# Mutating an antibody Fv against a Streptococcus DUF5082 domain-containing protein

Target sequence: MSASQNTINLQNEITAIDTKITALNNASSKIDGVKVKVKTTKDDMSSLHIAGQKYDEEYEDEQSGIKACKKKITSKKTSVKEVIDEQIGVLQTYRMIVSAELLASKAADKLREKYEKMKGGK

Starting Fv, numbered sequentially along each chain: VH: EVQLVQSGAEVKKPGSSVKVSCKASGGTFSNYIINWVRQAPGQGLEWMGGIFPLVDRANYAQKFQGRVTITADESTSTAYMELSSLRSEDTAVYFCARGIRPSSQGLEIWGQGTMVTVSS VL: QSVLTQPPSASGTPGLRVTISCSGSSSNIGDSSINWYQHLPGTAPKLLIHSDSTRPSGVPDRFSGSKSGTSASLAISGLQSEDEADYYCAAFNGTVFRIVFGGGTKLTVL

In silico complex, binder last:
Amino acid sequence: MSASQNTINLQNEITAIDTKITALNNASSKIDGVKVKVKTTKDDMSSLHIAGQKYDEEYEDEQSGIKACKKKITSKKTSVKEVIDEQIGVLQTYRMIVSAELLASKAADKLREKYEKMKGGK
Amino acid sequence: EVQLVQSGAEVKKPGSSVKVSCKASGGTFSNYIINWVRQAPGQGLEWMGGIFPLVDRANYAQKFQGRVTITADESTSTAYMELSSLRSEDTAVYFCARGIRPSSQGLEIWGQGTMVTVSS
Amino acid sequence: QSVLTQPPSASGTPGLRVTISCSGSSSNIGDSSINWYQHLPGTAPKLLIHSDSTRPSGVPDRFSGSKSGTSASLAISGLQSEDEADYYCAAFNGTVFRIVFGGGTKLTVL
């Protein structure tokens, strides 16, 4: 009942940290949901026998470029997730420090309440 | 490669203070708690406290509360441990250490240690 | 005084298995992540086990850790002469940011 302002401030700080952690977890989940799909309208023209070698080369070049782009996007997704995970780790570390301070502040509040109770009971 | 390099050995008189430095290289200094652990001759390891430089906040083992001050300087990537009112039982090797990741629970990276001798 | 109790010494025979115990309470071992450190005189401690049973990169799989209730154990299989060292358990309390070390165990390889 008689929480000090310091205890209230520390509790509010923990709530703010938890809100940020939740937001980062949500962002990480949204990145996982981004699909890398590329559709090409390039038809099966090689089946015509007459289309020839040049068409096949253009198809292989396009497929190679699509594969390289998919690889680059996947690598970027991994890099961003790693940054998010590090930020979550930093916030968890910060939360641990604040939790220790909060425990100490609550202990001080209990001692102050006990002292005031002793003083008032006299 | 992350390394912690500590200041050199010190000889101090009883009643004085000592300040040991711990310089980090090869990483983001502010994101990791820097812990201080000591070992007196013939004794075990003893945690003294640690600091989170990002928010400039430290926590101390109850035994050292009031005698130890742990600080950090982000501009030089250096943490400091100052122990005051030295007594002969404070003769020890003092280590700084941190985890490999910000939320790690184990101390994977250690400084080389700093011998502090307290004698008359 | 340590709140984590280890035997002051242990010994083992090369090629065999040895275990080192760490005893505490529900409030320190039960609620904490248990780490194990190897310490050779004149060097910095080396983390062998964190999070009760996880080996850091580069630690041989002959080192293993476990935790049950108020006790934790370090096991070393295939014991080698270079395993002769001091071994410390440590409790990391993430709620209050504290680390408590056991008293240490001197392991002799006979």

All structures and outcomes here, whether gains, losses or ties, are computed rather than measured.

## Heavy-chain CDR-H1 and CDR-H2

What does heavy-chain T28I do at a CDR-H1 position with no lasting hold on the target? The calculation strongly disfavors it, and the variant cannot be placed reliably. The contacts do not explain why.

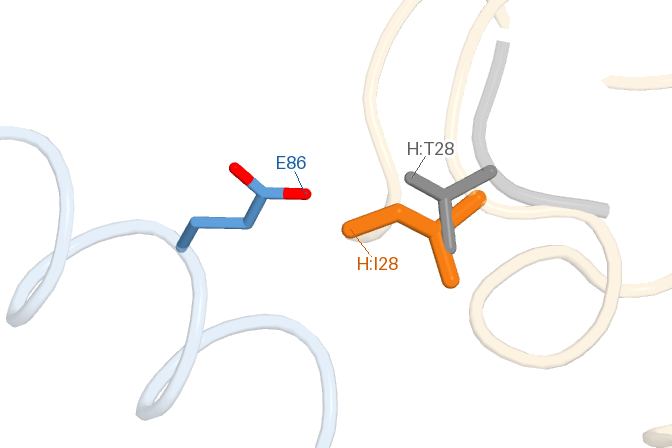
Heavy-chain T28I overlaid on the parent pose near target E86, with the old side chain gray, the new one orange and the target blue. Here and below, any dashes link polar atoms that lie close in one sampled model; the text follows the consensus of the predictions, so the two can differ.

Heavy-chain F52, in CDR-H2, rests against target T93, Y94 and I97, so how does F52G fare? It is strongly disfavored. Glycine only grazes target I97, and light-chain F97 loses that residue, although heavy-chain P102 gains target E86. Removing the ring probably leaves a largely hydrophobic patch uncovered.

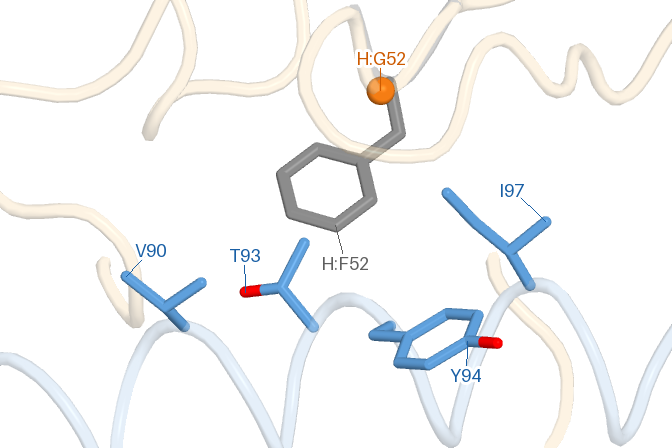
Heavy-chain F52G with target V90, T93, Y94 and I97.

What happens when heavy-chain V55M, R57H and S103R come together? V55 contacts target Y94, R57 forms salt bridges with target E13 and E101 and touches I97, and S103 in CDR-H3 meets target G89. The variant is disfavored. In a different pose, M55 meets target A16, I17 and L91, H57 hydrogen-bonds to target E13, and R103 touches target T93. The lost salt bridges may matter, but no mutation is isolated.

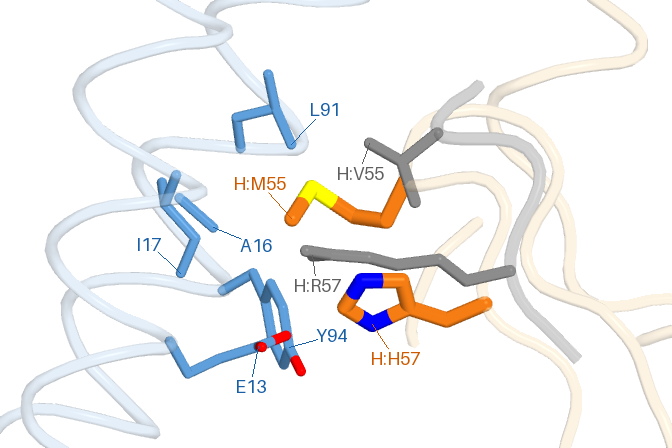
Heavy-chain V55M and R57H, with the parent overlaid on the new pose, near target E13, A16, I17, L91 and Y94.

## Light-chain CDR-L3

How do light-chain F92N, T95S and V96A fare? F92 lies against target M96, T95 skims target M96, S99 and A100, and V96 contacts target L103. The calculation disfavors the set. The pose shifts: N92 loses steady contact, S95 meets target E101, and A96 just brushes it. Heavy-chain F52 gains target V90, and heavy-chain L54 gains target Q87 and V90. However, heavy-chain I33 leaves target T93 and I97, and heavy-chain N31 loses its hydrogen bond to target E86. Less hydrophobic bulk may let the loop slip.

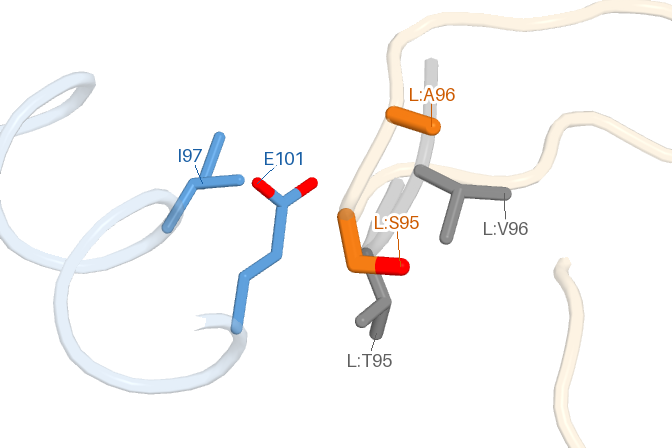
Light-chain T95S and V96A, with the parent overlaid on the new pose, near target I97 and E101.

## Around the heavy-chain loops

Heavy-chain Y32 only brushes target E86, so what comes of Y32K? It is heavily disfavored, with no dependable pose. Lysine could in principle pair with the glutamate, but the ring may be needed to support the loop.

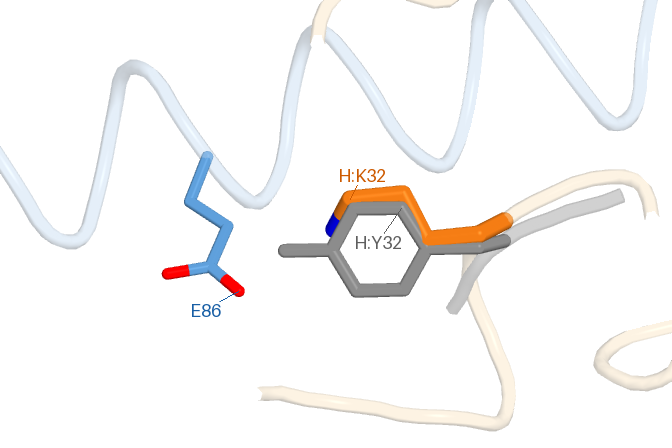
Heavy-chain Y32K overlaid on the parent pose near target E86.

What about heavy-chain S30R, at a CDR-H1 serine that makes no stable target contact? The calculation favors it, and it becomes the parent sequence. R30 has no stable contact either. Elsewhere, light-chain F97 gains a backbone-to-backbone hydrogen bond with target M96, while heavy-chain R57 loses contact with target I97. Any benefit is probably indirect.

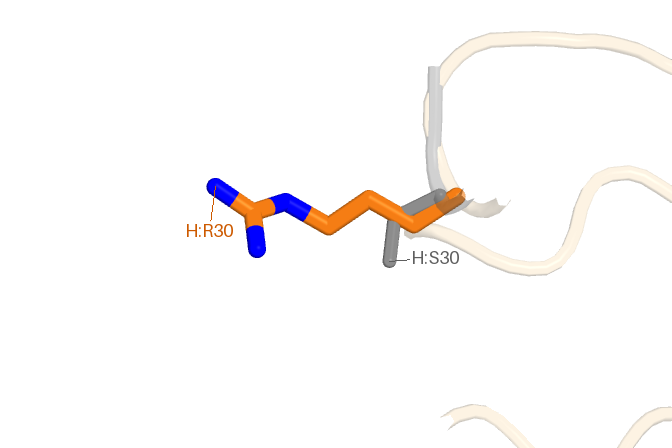
Heavy-chain S30R, with no target residue near enough to draw.

How does heavy-chain S103R fare alone, replacing the serine beside target G89? The calculation finds essentially no difference, so the parent sequence stays. Arginine keeps target G89 and reaches Q92, suggesting room for a long side chain but little reward.

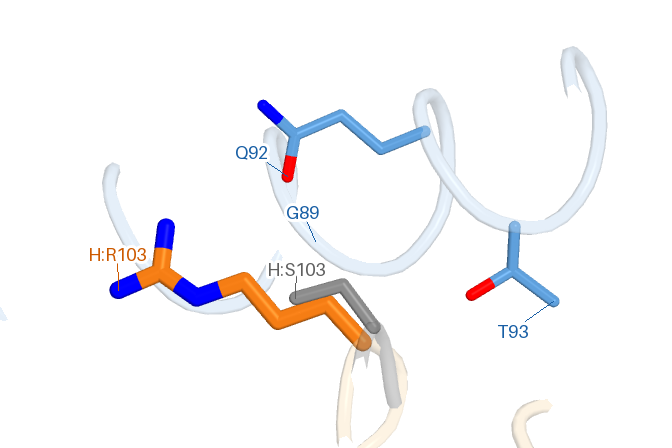
Heavy-chain S103R with target G89, Q92 and T93.

What follows from heavy-chain F52P, at the ring covering target T93, Y94 and I97? It is strongly disfavored, and no reliable pose emerges. Like glycine, proline probably leaves the patch exposed, and it may also distort the loop.

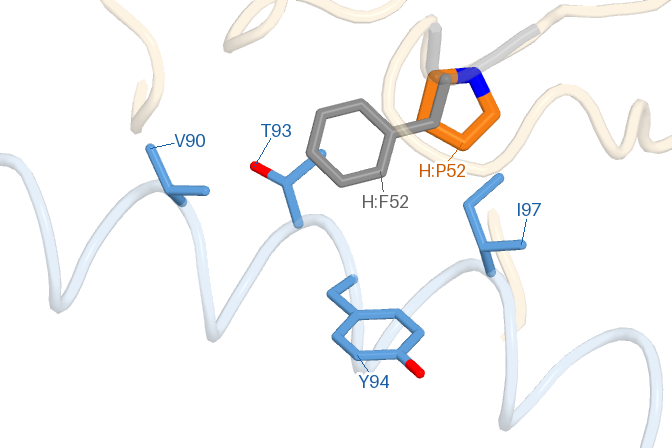
Heavy-chain F52P overlaid on the parent pose near target V90, T93, Y94 and I97.

## Where both chains meet the target helix

What do heavy-chain F52Y and P102N do alongside light-chain F97P? F52 covers target T93, Y94 and I97. P102 contacts target G89 and V90, with a backbone hydrogen bond to T93, while F97 contacts target M96 and I97 and bonds to the M96 backbone.

The calculation strongly disfavors the trio. In a different pose, Y52 hydrogen-bonds to target Q87 and touches V90 and Y94. N102 touches target V90 and makes a backbone hydrogen bond to E86, and P97 meets target Y94 and I97. Proline has no amide hydrogen to donate, which may explain the lost backbone bond, though the blame cannot be divided.

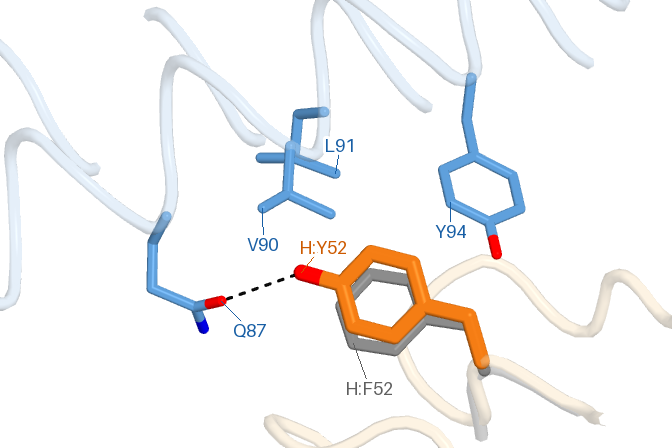
Heavy-chain F52Y, with the parent overlaid on the new pose, near target Q87, V90, L91 and Y94.

How does the Fv respond to heavy-chain F52L and N59K with light-chain F97I? The two phenylalanines together cover target T93, Y94, M96 and I97, while N59 skims target M96, I97, A100 and E101. The variant is heavily disfavored and has no trustworthy pose. Aliphatic side chains may be poor substitutes for these rings, although the lysine could also contribute.

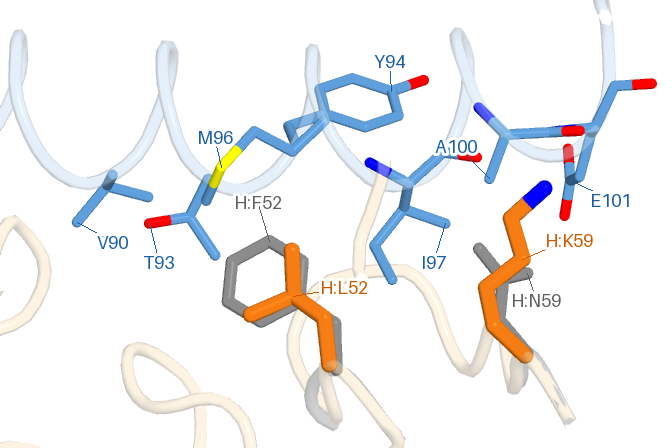
Heavy-chain F52L and N59K overlaid on the parent pose near target V90, T93, Y94, M96, I97, A100 and E101.

What results from heavy-chain L54A and S104D plus light-chain F92L? L54 grazes target V90, S104 has no regular contact, and F92 rests against target M96. The calculation strongly disfavors the combination. None of the new residues holds the target, although heavy-chain Q105 gains target M96. Losing the ring beside that methionine is one plausible cause.

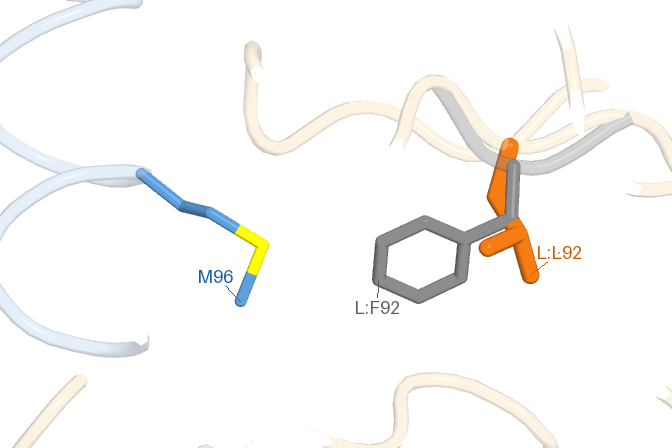
Light-chain F92L beside target M96.

Where do heavy-chain F52Y and R57G with light-chain V96L lead? F52 sits on target T93, Y94 and I97, R57 pairs with target E13 and E101, and V96 now contacts target S99 and A100. This variant is strongly disfavored, its placement uncertain. Glycine cannot form salt bridges, a likely cost, though the other mutations may add to it.

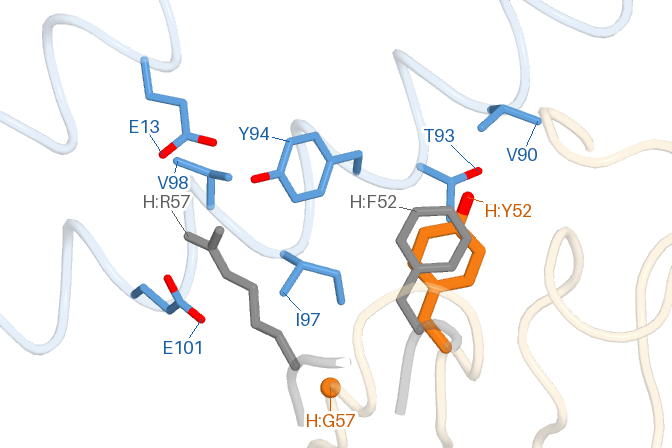
Heavy-chain F52Y and R57G with target E13, V90, T93, Y94, I97, V98 and E101.

How do heavy-chain R57Y, N59V and S103R fare? R57 bridges target E13 and E101, N59 lightly touches target M96, I97, A100 and E101, and S103 meets target G89. The calculation heavily disfavors them and gives no dependable pose. Since S103R alone is neutral, suspicion falls on the other mutations, particularly the loss of positive charge facing the glutamates.

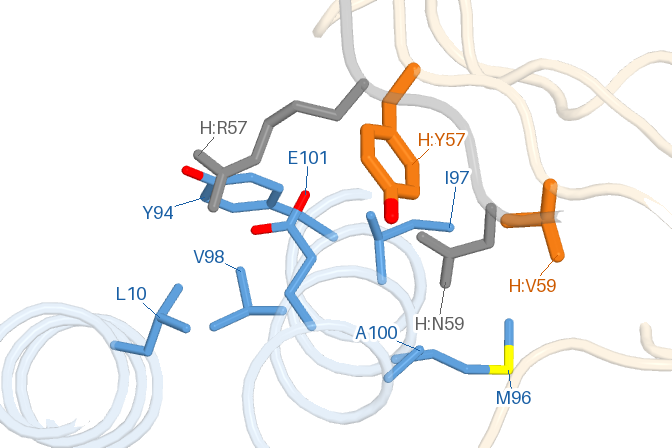
Heavy-chain R57Y and N59V with target L10, Y94, M96, I97, V98, A100 and E101.

What of heavy-chain I33Y and N59I with light-chain F92M? I33 fits against target T93 and I97, N59 skims target M96, I97, A100 and E101, and F92 contacts target M96. The set is strongly disfavored and cannot be positioned with confidence. Tyrosine may crowd the space isoleucine fills, but its effect is not separable.

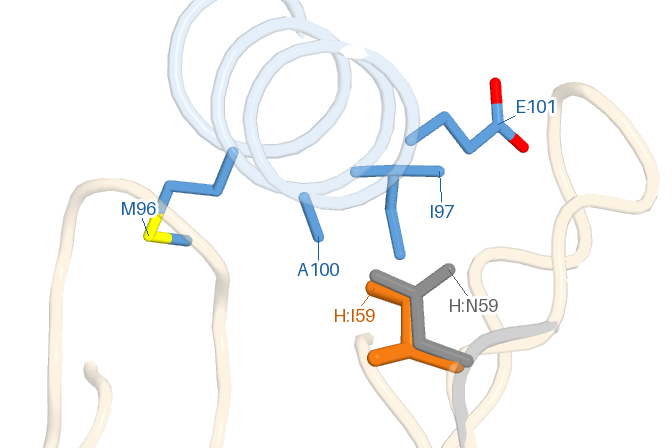
Heavy-chain N59I overlaid on the parent pose near target M96, I97, A100 and E101.

What happens with heavy-chain P102V and S103G plus light-chain G94E? P102 contacts target G89 and V90 and makes a backbone hydrogen bond to T93, S103 meets target G89, and G94 grazes target M96.

The calculation favors this variant, which becomes the parent sequence. V102 keeps target G89 and V90 and adds E86, but lacks the hydrogen bond. G103 only brushes target G89 and T93, and E94 still grazes target M96. Valine next to a flexible glycine may fit the helix better, though no single mutation can take the credit.

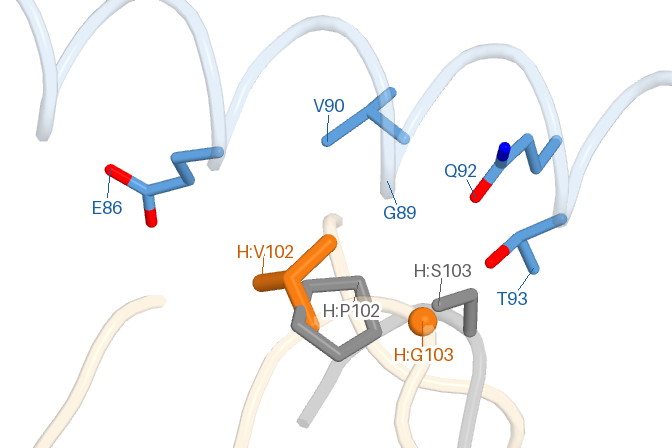
Heavy-chain P102V and S103G with target E86, G89, V90, Q92 and T93.

## What the target wants from a binder

The best design overall carries heavy-chain S30R, P102V and S103G and light-chain G94E. The calculation favors it over the starting Fv, and its predicted interface is moderately confident.

Final sequence: VH: EVQLVQSGAEVKKPGSSVKVSCKASGGTFRNYIINWVRQAPGQGLEWMGGIFPLVDRANYAQKFQGRVTITADESTSTAYMELSSLRSEDTAVYFCARGIRVGSQGLEIWGQGTMVTVSS VL: QSVLTQPPSASGTPGLRVTISCSGSSSNIGDSSINWYQHLPGTAPKLLIHSDSTRPSGVPDRFSGSKSGTSASLAISGLQSEDEADYYCAAFNETVFRIVFGGGTKLTVL

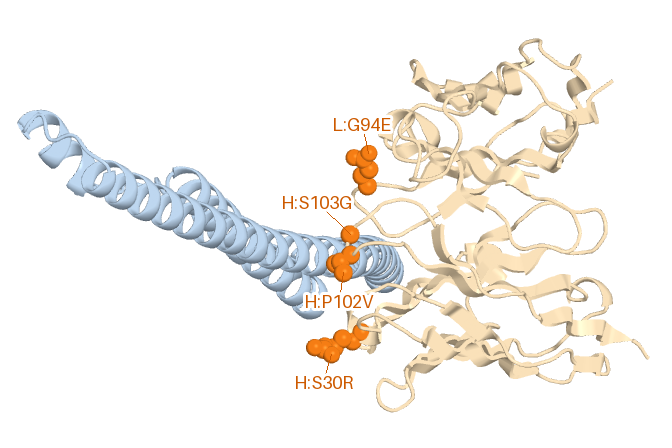
The whole final complex, with the target pale blue, the binder pale orange and side chains that differ from the start as orange spheres.

The predictions favor hydrophobic coverage of the target helix around V90, T93, Y94, M96 and I97. The clearest case is phenylalanine at heavy-chain 52, flanked by the aliphatic heavy-chain I33 and V55. Light-chain F92 and F97 supply rings at target M96, and heavy-chain R57 supplies positive charge for target E13 and E101, although these are tested only in combinations. Near target G89 and V90, the favored design places a compact valine at heavy-chain 102, while heavy-chain 103 accepts small or long side chains.

The predictions argue against removing those rings or the charge at heavy-chain 57, and every combination that replaces heavy-chain N59 is disfavored. Positions with little contact also call for care: heavy-chain T28I and Y32K are each strongly disfavored, even though heavy-chain S30R is favored.